# Side-chain changes in a minibinder against an FkbM family methyltransferase

A surface that mixes hydrophobic and charged side chains requires a binder to cover the former without depriving the latter of water or polar partners. The site examined here, on an FkbM family methyltransferase from Neorhizobium, posed this problem across strands, loops and helices.

Target sequence: MQMNHVLPNAMYVVRRSIGRTIVEPLRRRQFARESDVFTHRTNRGYIFNLDPAQSIDEAIFVEGWFEGRFLEFLQGRFEPGAVALDIGANIGNHAIHLNRDFAEIHCFEPNPDAFRRLTENIRSNRLDNIRLHQAALGDCDDTLMFRENLEGNLGASGFVEDDRPSGHSRILRLPVFEADKLIRRLGITRVDFIKIDVEGFELRVLKGLRSTIAFNRPIVSFEFHGHLAAPEDFGKLTACLPDYQFYDLEYAPESASTLEKLKWNFRHGGAPVLNRFDRPEPRTYENILAFPSQDTFSRFTNRPSAALAI

Starting 64-residue minibinder: MKVFVAFYTKDGNLHYQEIDIDKLDEITKEYSKLYNAKQAFLLIDGKLYVSDVGPNGETNFVED

Modelled complex:
């Protein structure tokens, strides 16, 4: 064990605890006073045009990013020249925070409200390596019904099969493109990472990506709601990812004491733990990581996270 | 008739519009001139048609 990693990891745990218990409550009070969209530079140096009515925007303001522990884990682990697809990019939180980890990121976001905000956020940061595609990817070319969430969580919007009213929402008809065909037409010839967050459309996205996945063998991340799924649903997803291994991320518990977090950090070397699984438990998996081979998994896990690297 | 057309611009971005089909030529010329569109994707009744976009917005849509 190299002892030089212990001190930076211990400081990381302490700094995160102070941020969570002292800084974040103060920022949450500040955000609650905002009534209009405003421009904000986060403590990570990125500019966002934040809507105080939106929960993802609150997380960006309060914590500096949405899904920060997942993003932090990914940073620094990809080879130079890597290319990512961000399918369901929303307002650009993930693409912006991973811009330095990829030579190119292709964002796909069909919702006109989210896409406008995505475009504004990318432009505000002057990021030349992010490509913006106002498109939904699926397993066919079609126009489908899309329920836009108007209750402060734009990221919960998604394609639906019926137009029954559901809370404060509206129904749009939006174009869906067969993923492999559109990717080819866009000239995208290398894909090393695919993030899929399309609120229930994941299976159709994966079906449409079969050739892209077969040719590129990328690392794939997707969401799965095990508590809502039929027993065969995970098997349908994995059928689109032949010979892939699936992992869940385990983080130090947020509610644990600082001492317990330091013990966890010492035991695990400061990084989250990737736990392989074959059958999902009845819970939400927000960011499953699927690896095409043991070799890819080993190369990925042997690269230190940028946040934990010295 | 309302249809979706998406334009792929030279800077590597894709943007769609829902349009009346009668406006297709006008909008294609606009994207050619203002955004350097090089391809257009036209979605009608679950079928995708693709065309290169000429310098004056010339198109020849072919089923993909």
């Amino acid at each position: 064990m190299q002892m030089n990693h212990v001190l930076p990891n211990a400081m990381y745990v302490v700094r995160r605890s102070i941020g969570r218990t002292i800084v974040e409550p103060l920022r949450r009070r500040q955000f609650a006073r905002e009534s209009d969209v405003f421009t904000h530079r986060t403590n990570r140096g990125y500019i966002f045009n934040l809507d105080p009515a939106q929960s993802i925007d609150e997380a960006i303001f309060v914590e500096g990013w949405f899904e920060g522990r997942f993003l932090e884990f990914l940073q620094g682990r990809f080879e130079p020249g890597a290319v990512a697809l961000d399918i369901g990019a929303n307002i650009g939180n993930h693409a912006i925070h991973l811009n330095r980890d990829f030579a190119e990121i292709h964002c796909f976001e069909p919702n006109p409200d989210a896409f406008r905000r995505l475009t504004e956020n990318i432009r505000s940061n002057r990021l030349d390596n992010i490509r913006l595609h106002q498109a939904a990817l699926g397993d066919c070319d079609d126009t489908l019904m899309f329920r836009e969430n108007l209750e402060g969580n734009l990221g919960a919007s998604g394609f639906v099969e019926d137009d029954r009213p559901s809370g404060h929402s509206r129904i749009l008809r939006l174009p869906v493109f067969e993923a492999d065909k559109l990717i080819r037409r866009l000239g995208i010839t290398r894909v090393d990472f695919i993030k899929i967050d399309v609120e229930g459309f994941e299976l159709r996205v994966l079906k449409g990506l079969r050739s892209t996945i077969a040719f590129n063998r990328p690392i794939v991340s997707f969401e799965f709601h095990g508590h809502l799924a039929a027993p065969e649903d995970f098997g349908k997803l994995t059928a689109c990812l032949p010979d892939y291994q699936f992992y869940d991320l385990e983080y130090a518990p947020e509610s644990a004491s600082t001492l317990e977090k330091l013990k966890w950090n010492f035991r695990h070397g400061g990084a989250p733990v990737l736990n392989r699984f074959d059958r999902p438990e009845p819970r939400t998996y927000e960011n499953i990581l699927a690896f095409p081979s043991q070799d890819t998994f080993s190369r990925f896990t042997n690269r230190p996270s940028a946040a934990l690297a010295i | 008739m309302k249809v979706f057309v998406a334009f792929y611009t030279k800077d590597g971005n894709l943007h769609y519009q829902e349009i009346d089909i009668d406006k297709l030529d006008e909008i294609t010329k606009e994207y050619s001139k203002l955004y350097n569109a090089k391809q257009a994707f036209l979605l009608i009744d679950g079928k995708l048609y693709v065309s290169d976009v000429g310098p004056n917005g010339e198109t020849n849509f072919v089923e993909d």

All structures and shifts in binding came from computational evaluation of predicted complexes, and none was measured. Each candidate was made from, and compared with, the best design so far, termed the parent. Residues belong to the binder unless assigned to the target.

## Y8E and L14I

Y8, in strand 1, lay against target L186 and hydrogen-bonded to its backbone. L14, in strand 2, paired backbones with target L132 and Q134 and contacted target H133 and L182. With Y8E and L14I, predicted affinity fell sharply, and no reliable complex emerged. A carboxylate beside leucine, or β-branching in a closely fitted position, may have been responsible.

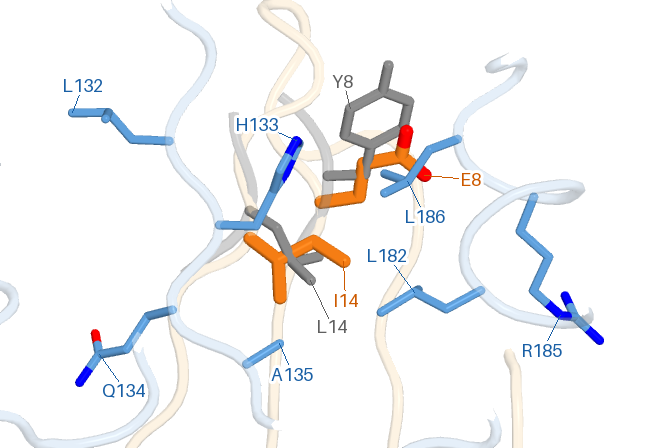
L14I and Y8E, with old side chains gray, new ones orange and target residues, including L132, H133, L182 and L186, blue. Only one of the repeated predictions is pictured each time, with dashes for its possible hydrogen bonds; the text counts only contacts that most of the models share.

## Y16F, Q39R and V50L

Y16, in strand 2, contacted target P110, Q134 and P175, hydrogen-bonding to the P110 backbone and, through its own backbone, to Q134. Q39 in strand 3 grazed target R185, on which V50 in strand 4 rested. The candidate was a far poorer predicted binder, with an uncertain placement. Loss of the tyrosine hydroxyl was one plausible cause.

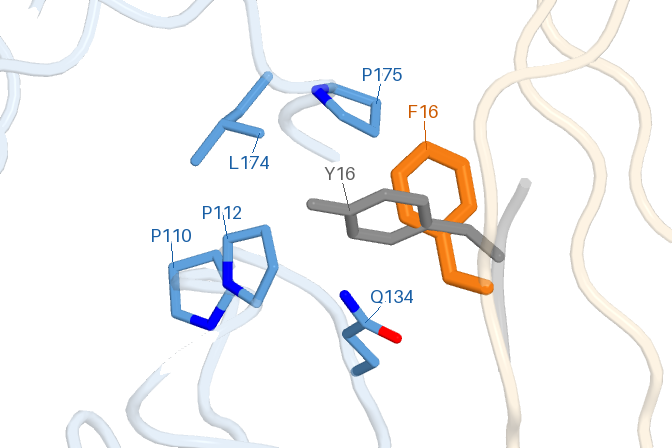
Y16F beside target P110, Q134 and P175.

## S32A and Q39R

Q39R, at the fringe of target R185, was next paired with S32A, at a helix position without lasting target contact. Predicted affinity rose, and this candidate became the parent. R39 hydrogen-bonded to the backbone of target R185, A32 remained outside the interface, and D64 lost its salt bridge to target K181. Arginine's reach or alanine's helix propensity could have contributed. The result also pointed to Y16F or V50L as the preceding candidate's liability.

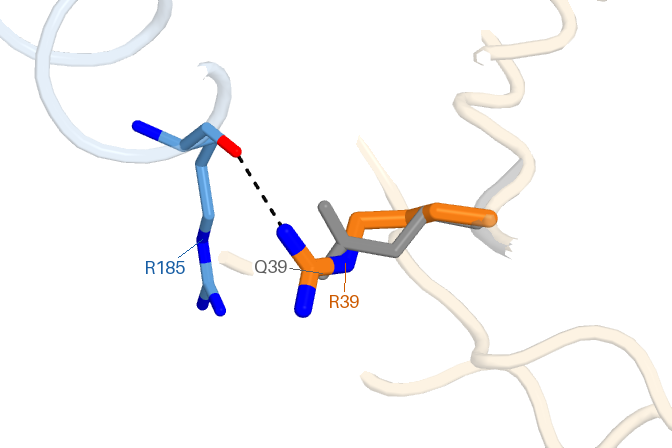
Q39R beside target R185.

## A6E and L43F

A6, in strand 1, lightly touched target F177, while L43, in strand 3, lay against target D141, D142 and P175. Introducing glutamate and phenylalanine lowered predicted affinity greatly and left the binding geometry unresolved. The acid may have been partly buried, or the ring too bulky.

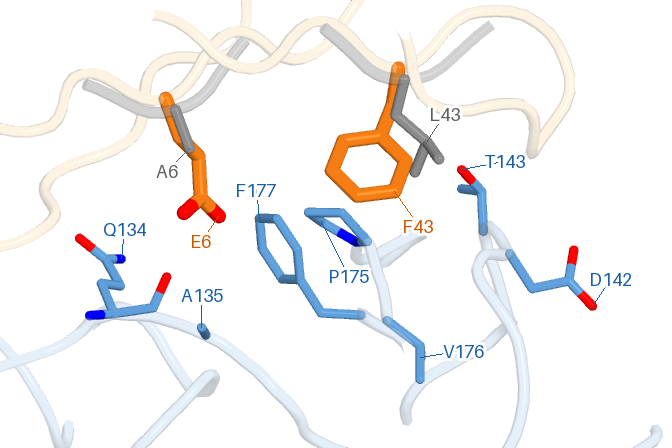
L43F and A6E near target D142, P175 and F177.

## G12Q and D64Q

Glutamine replaced both G12, which skirted target R131 and H133 from strand 2, and the terminal D64, which formed a salt bridge with target R185. The result was a poorer predicted binder, although Q12 packed against and hydrogen-bonded to target R131, and Q64 hydrogen-bonded to target R185. These contacts perhaps failed to repay the loss of glycine's conformational freedom or aspartate's charge.

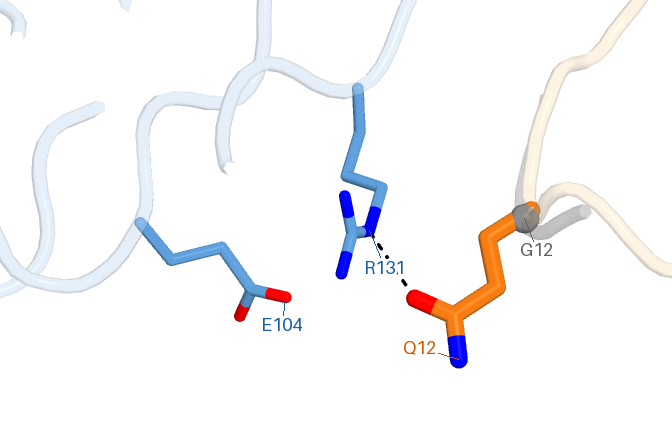
G12Q with target E104 and R131.

## Y16W, L43P and L48M

These changes replaced Y16 and L43, which both contacted target P175, and L48 in strand 4, which covered target D141 and F177. Predicted affinity dropped steeply, and no dependable pose was found. Proline, lacking an amide hydrogen, probably disturbed strand 3, though tryptophan's bulk or methionine's flexibility could also have mattered.

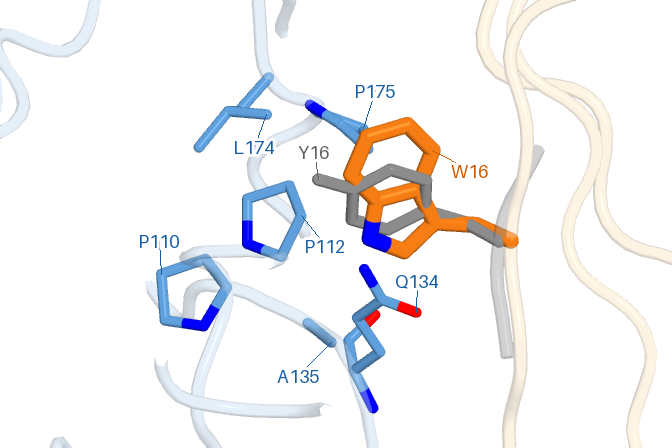
Y16W among target P110, Q134 and P175.

## L14Q and Y16L

Both changes lay in strand 2, where L14 contacted target H133 and L182 and Y16 reached target P110. The candidate proved a much poorer predicted binder and could not be placed with confidence. Glutamine presumably suited the leucine's surroundings badly, while leucine could not reproduce tyrosine's side-chain hydrogen bond.

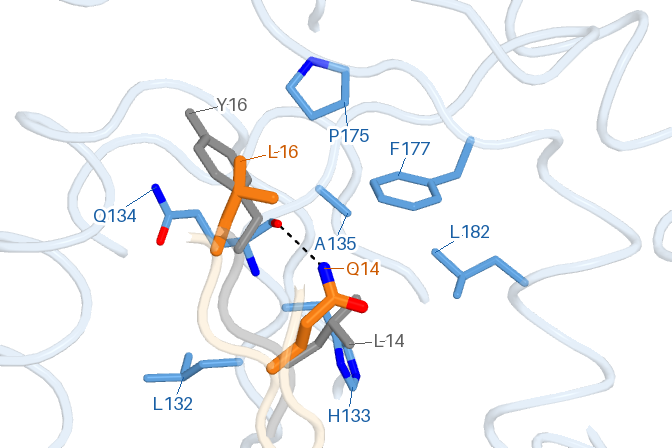
L14Q and Y16L facing target H133, Q134, P175 and L182.

## L43I and D64S

L43, against target D141, D142 and P175, became isoleucine, and D64, paired with target R185, became serine. Predicted affinity was essentially unchanged, and the parent was retained. I43 contacted target D142, P175 and F177, S64 hydrogen-bonded to target R185, and Y16 ceased packing against target P110. A similarly sized aliphatic residue thus seemed acceptable, and the salt bridge dispensable, casting suspicion back on G12Q.

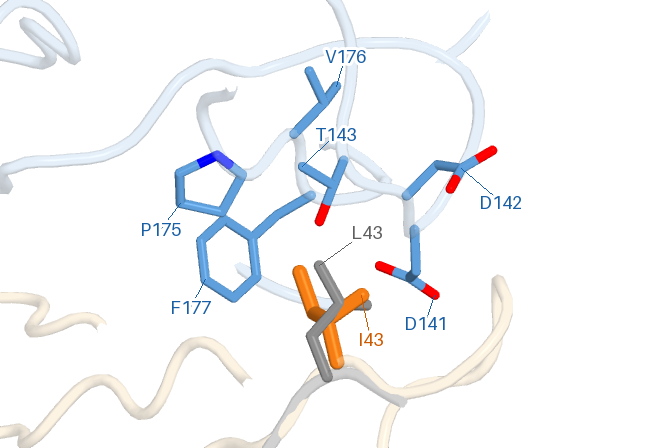
L43I beside target D141, D142, P175 and F177.

## G12F and F41L

G12 made only glancing contact with target R131 and H133, whereas F41, in strand 3, lay across target L182 and R185. A large fall in predicted affinity followed their replacement. The F12 backbone hydrogen-bonded to target H133, but L41 scarcely reached target F177, L182 and R185. Y16 lost its backbone bond to target Q134 while gaining contact with target L174, and D64 regained its bridge to target K181. Reduced packing at position 41 and a disturbed strand 2 were both plausible causes.

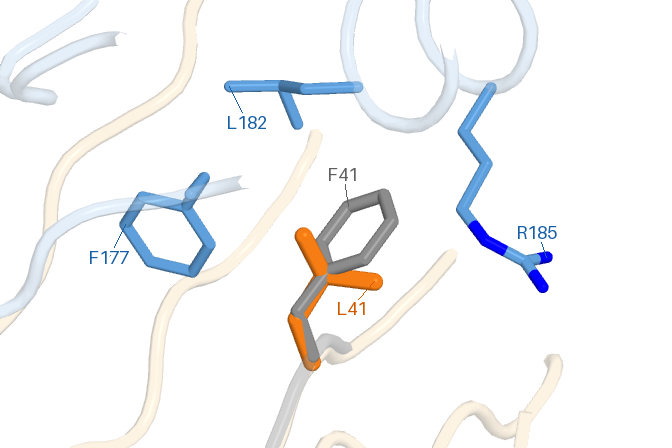
F41L opposite target F177, L182 and R185.

## L43I and L48Q

L43I, beside target P175, was combined with glutamine in place of L48, which rested on target D141 and F177. This was a far poorer predicted binder, without a trustworthy pose. Because isoleucine had been tolerated alongside D64S, L48Q was the likelier cause, perhaps by removing hydrophobic cover from target F177.

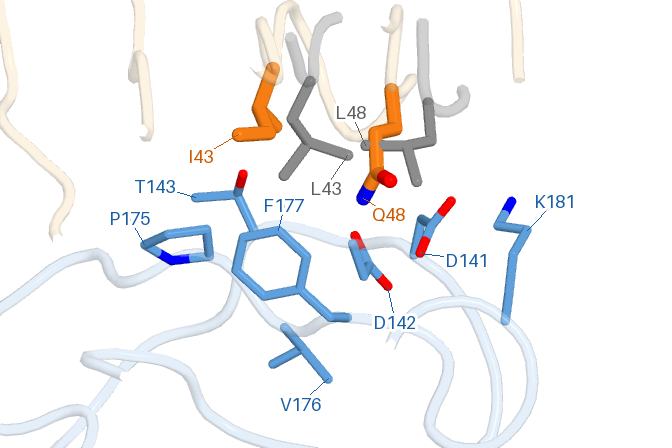
L43I and L48Q near target D141, P175 and F177.

## Q17K and E30K

Lysines replaced Q17 in strand 2 and E30 in the helix, neither of which consistently touched the target. Predicted affinity rose, and both changes were carried forward. Neither lysine formed a persistent target contact, so the interface did not explain the gain.

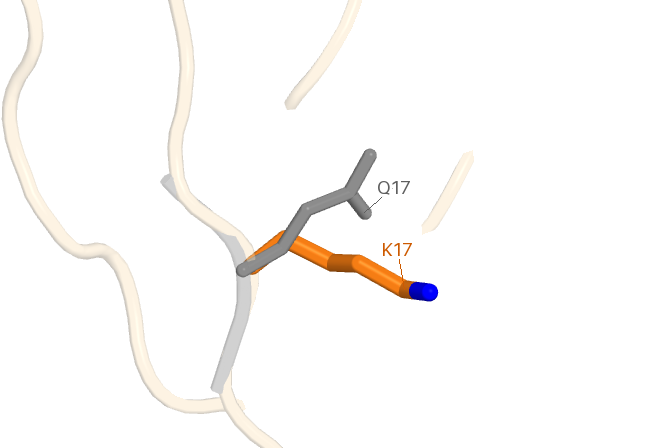
Q17K, with no target residue near enough to draw.

## H15L, Y16H and R39M

In the parent, H15 of strand 2 contacted target F115, while Y16 and R39 hydrogen-bonded to the backbones of target P110 and R185, respectively. Changing all three made predicted affinity fall substantially. L15 still touched target F115, H16 bonded to target Q134 but no longer reached P110, and M39 merely packed against target R185. Although L14 gained a backbone hydrogen bond to target H133, the lost tyrosine and arginine bonds probably mattered more.

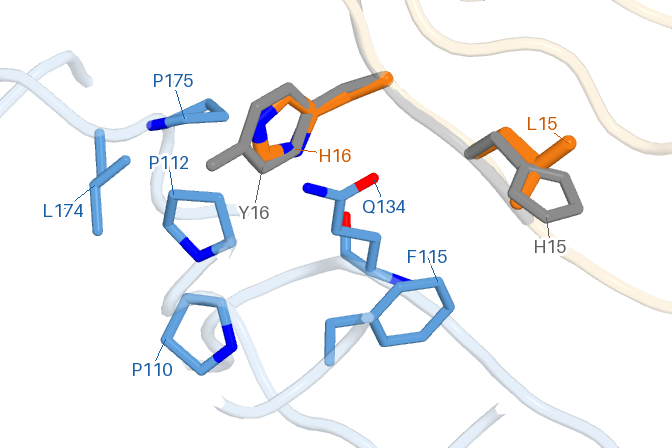
Y16H and H15L with target P110, F115, Q134 and P175.

## L14Y and R39Q

L14, seated against target H133 and L182, became tyrosine, and R39, bonded to the backbone of target R185, reverted to glutamine. A much poorer predicted binder resulted, with no well-defined complex. The ring may have crowded the paired strands, and glutamine had previously only grazed target R185.

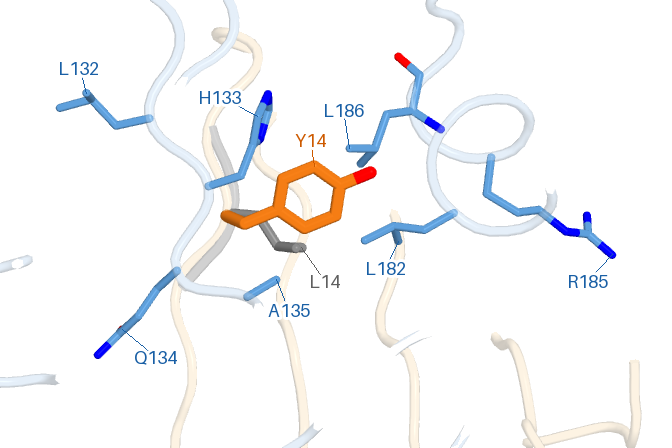
L14Y, superimposed on the parent's pose, near target H133, L182 and L186.

## Y8L, I27K and I44K

Y8, which packed against target L186 and bonded to its backbone, became leucine. Lysines replaced I27 in the helix and I44 in strand 3, both without steady target contact. The candidate was a better predicted binder and became the parent. L8 kept the packing without the hydrogen bond, neither lysine engaged the target, and D64 gained a salt bridge to target R184. Hydrophobic contact apparently sufficed at position 8, but no single change could be credited.

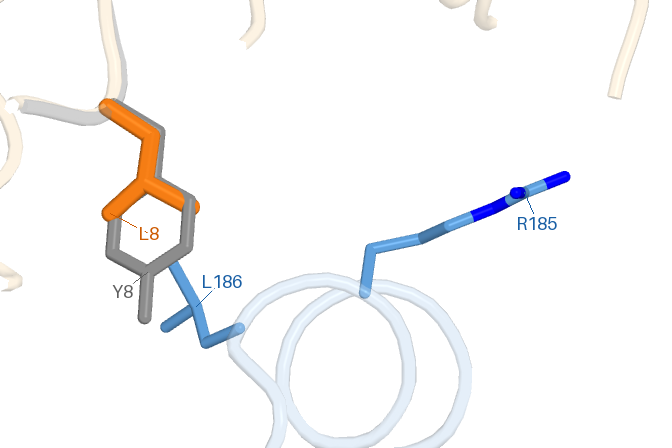
Y8L beside target R185 and L186.

## Y8L, Q17K, I27K, E30K, S32A, Q39R and I44K together

The best design carried these seven changes, had a confidently modelled interface and was a far better predicted binder than the starting design.

Its sequence: MKVFVAFLTKDGNLHYKEIDIDKLDEKTKKYAKLYNAKRAFLLKDGKLYVSDVGPNGETNFVED

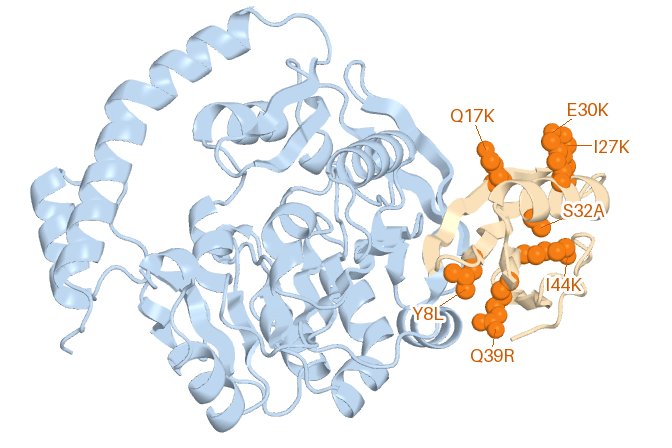
The whole complex, with the target pale blue, the binder pale orange and side chains differing from the start as orange spheres.

Because changes were made in groups, preferences at single positions remained inferences. The predictions favored pairing strand 2 with target L132 and Q134, with glycine at 12, leucine at 14 against target H133 and L182, and tyrosine at 16 reaching the backbone of target P110. Around this strand they favored hydrophobic cover: leucine at 8 on target L186, phenylalanine at 41 on target L182 and R185, and leucine or isoleucine at 43 with leucine at 48 around target F177. F4, never varied, covered target T143 and R173 to P175, while H15 and V50 met target F115 and R185, respectively.

At the polar rim, the favored design used R39 to reach the backbone of target R185 and an apparently replaceable D64 to pair with target R184 and R185, keeping its added lysines outside the interface. The predictions disfavored candidates with acids at 6 or 8, glutamine at 14 or 48, aromatic rings at 14 or 43, proline at 43, or replacements for G12, Y16 or F41.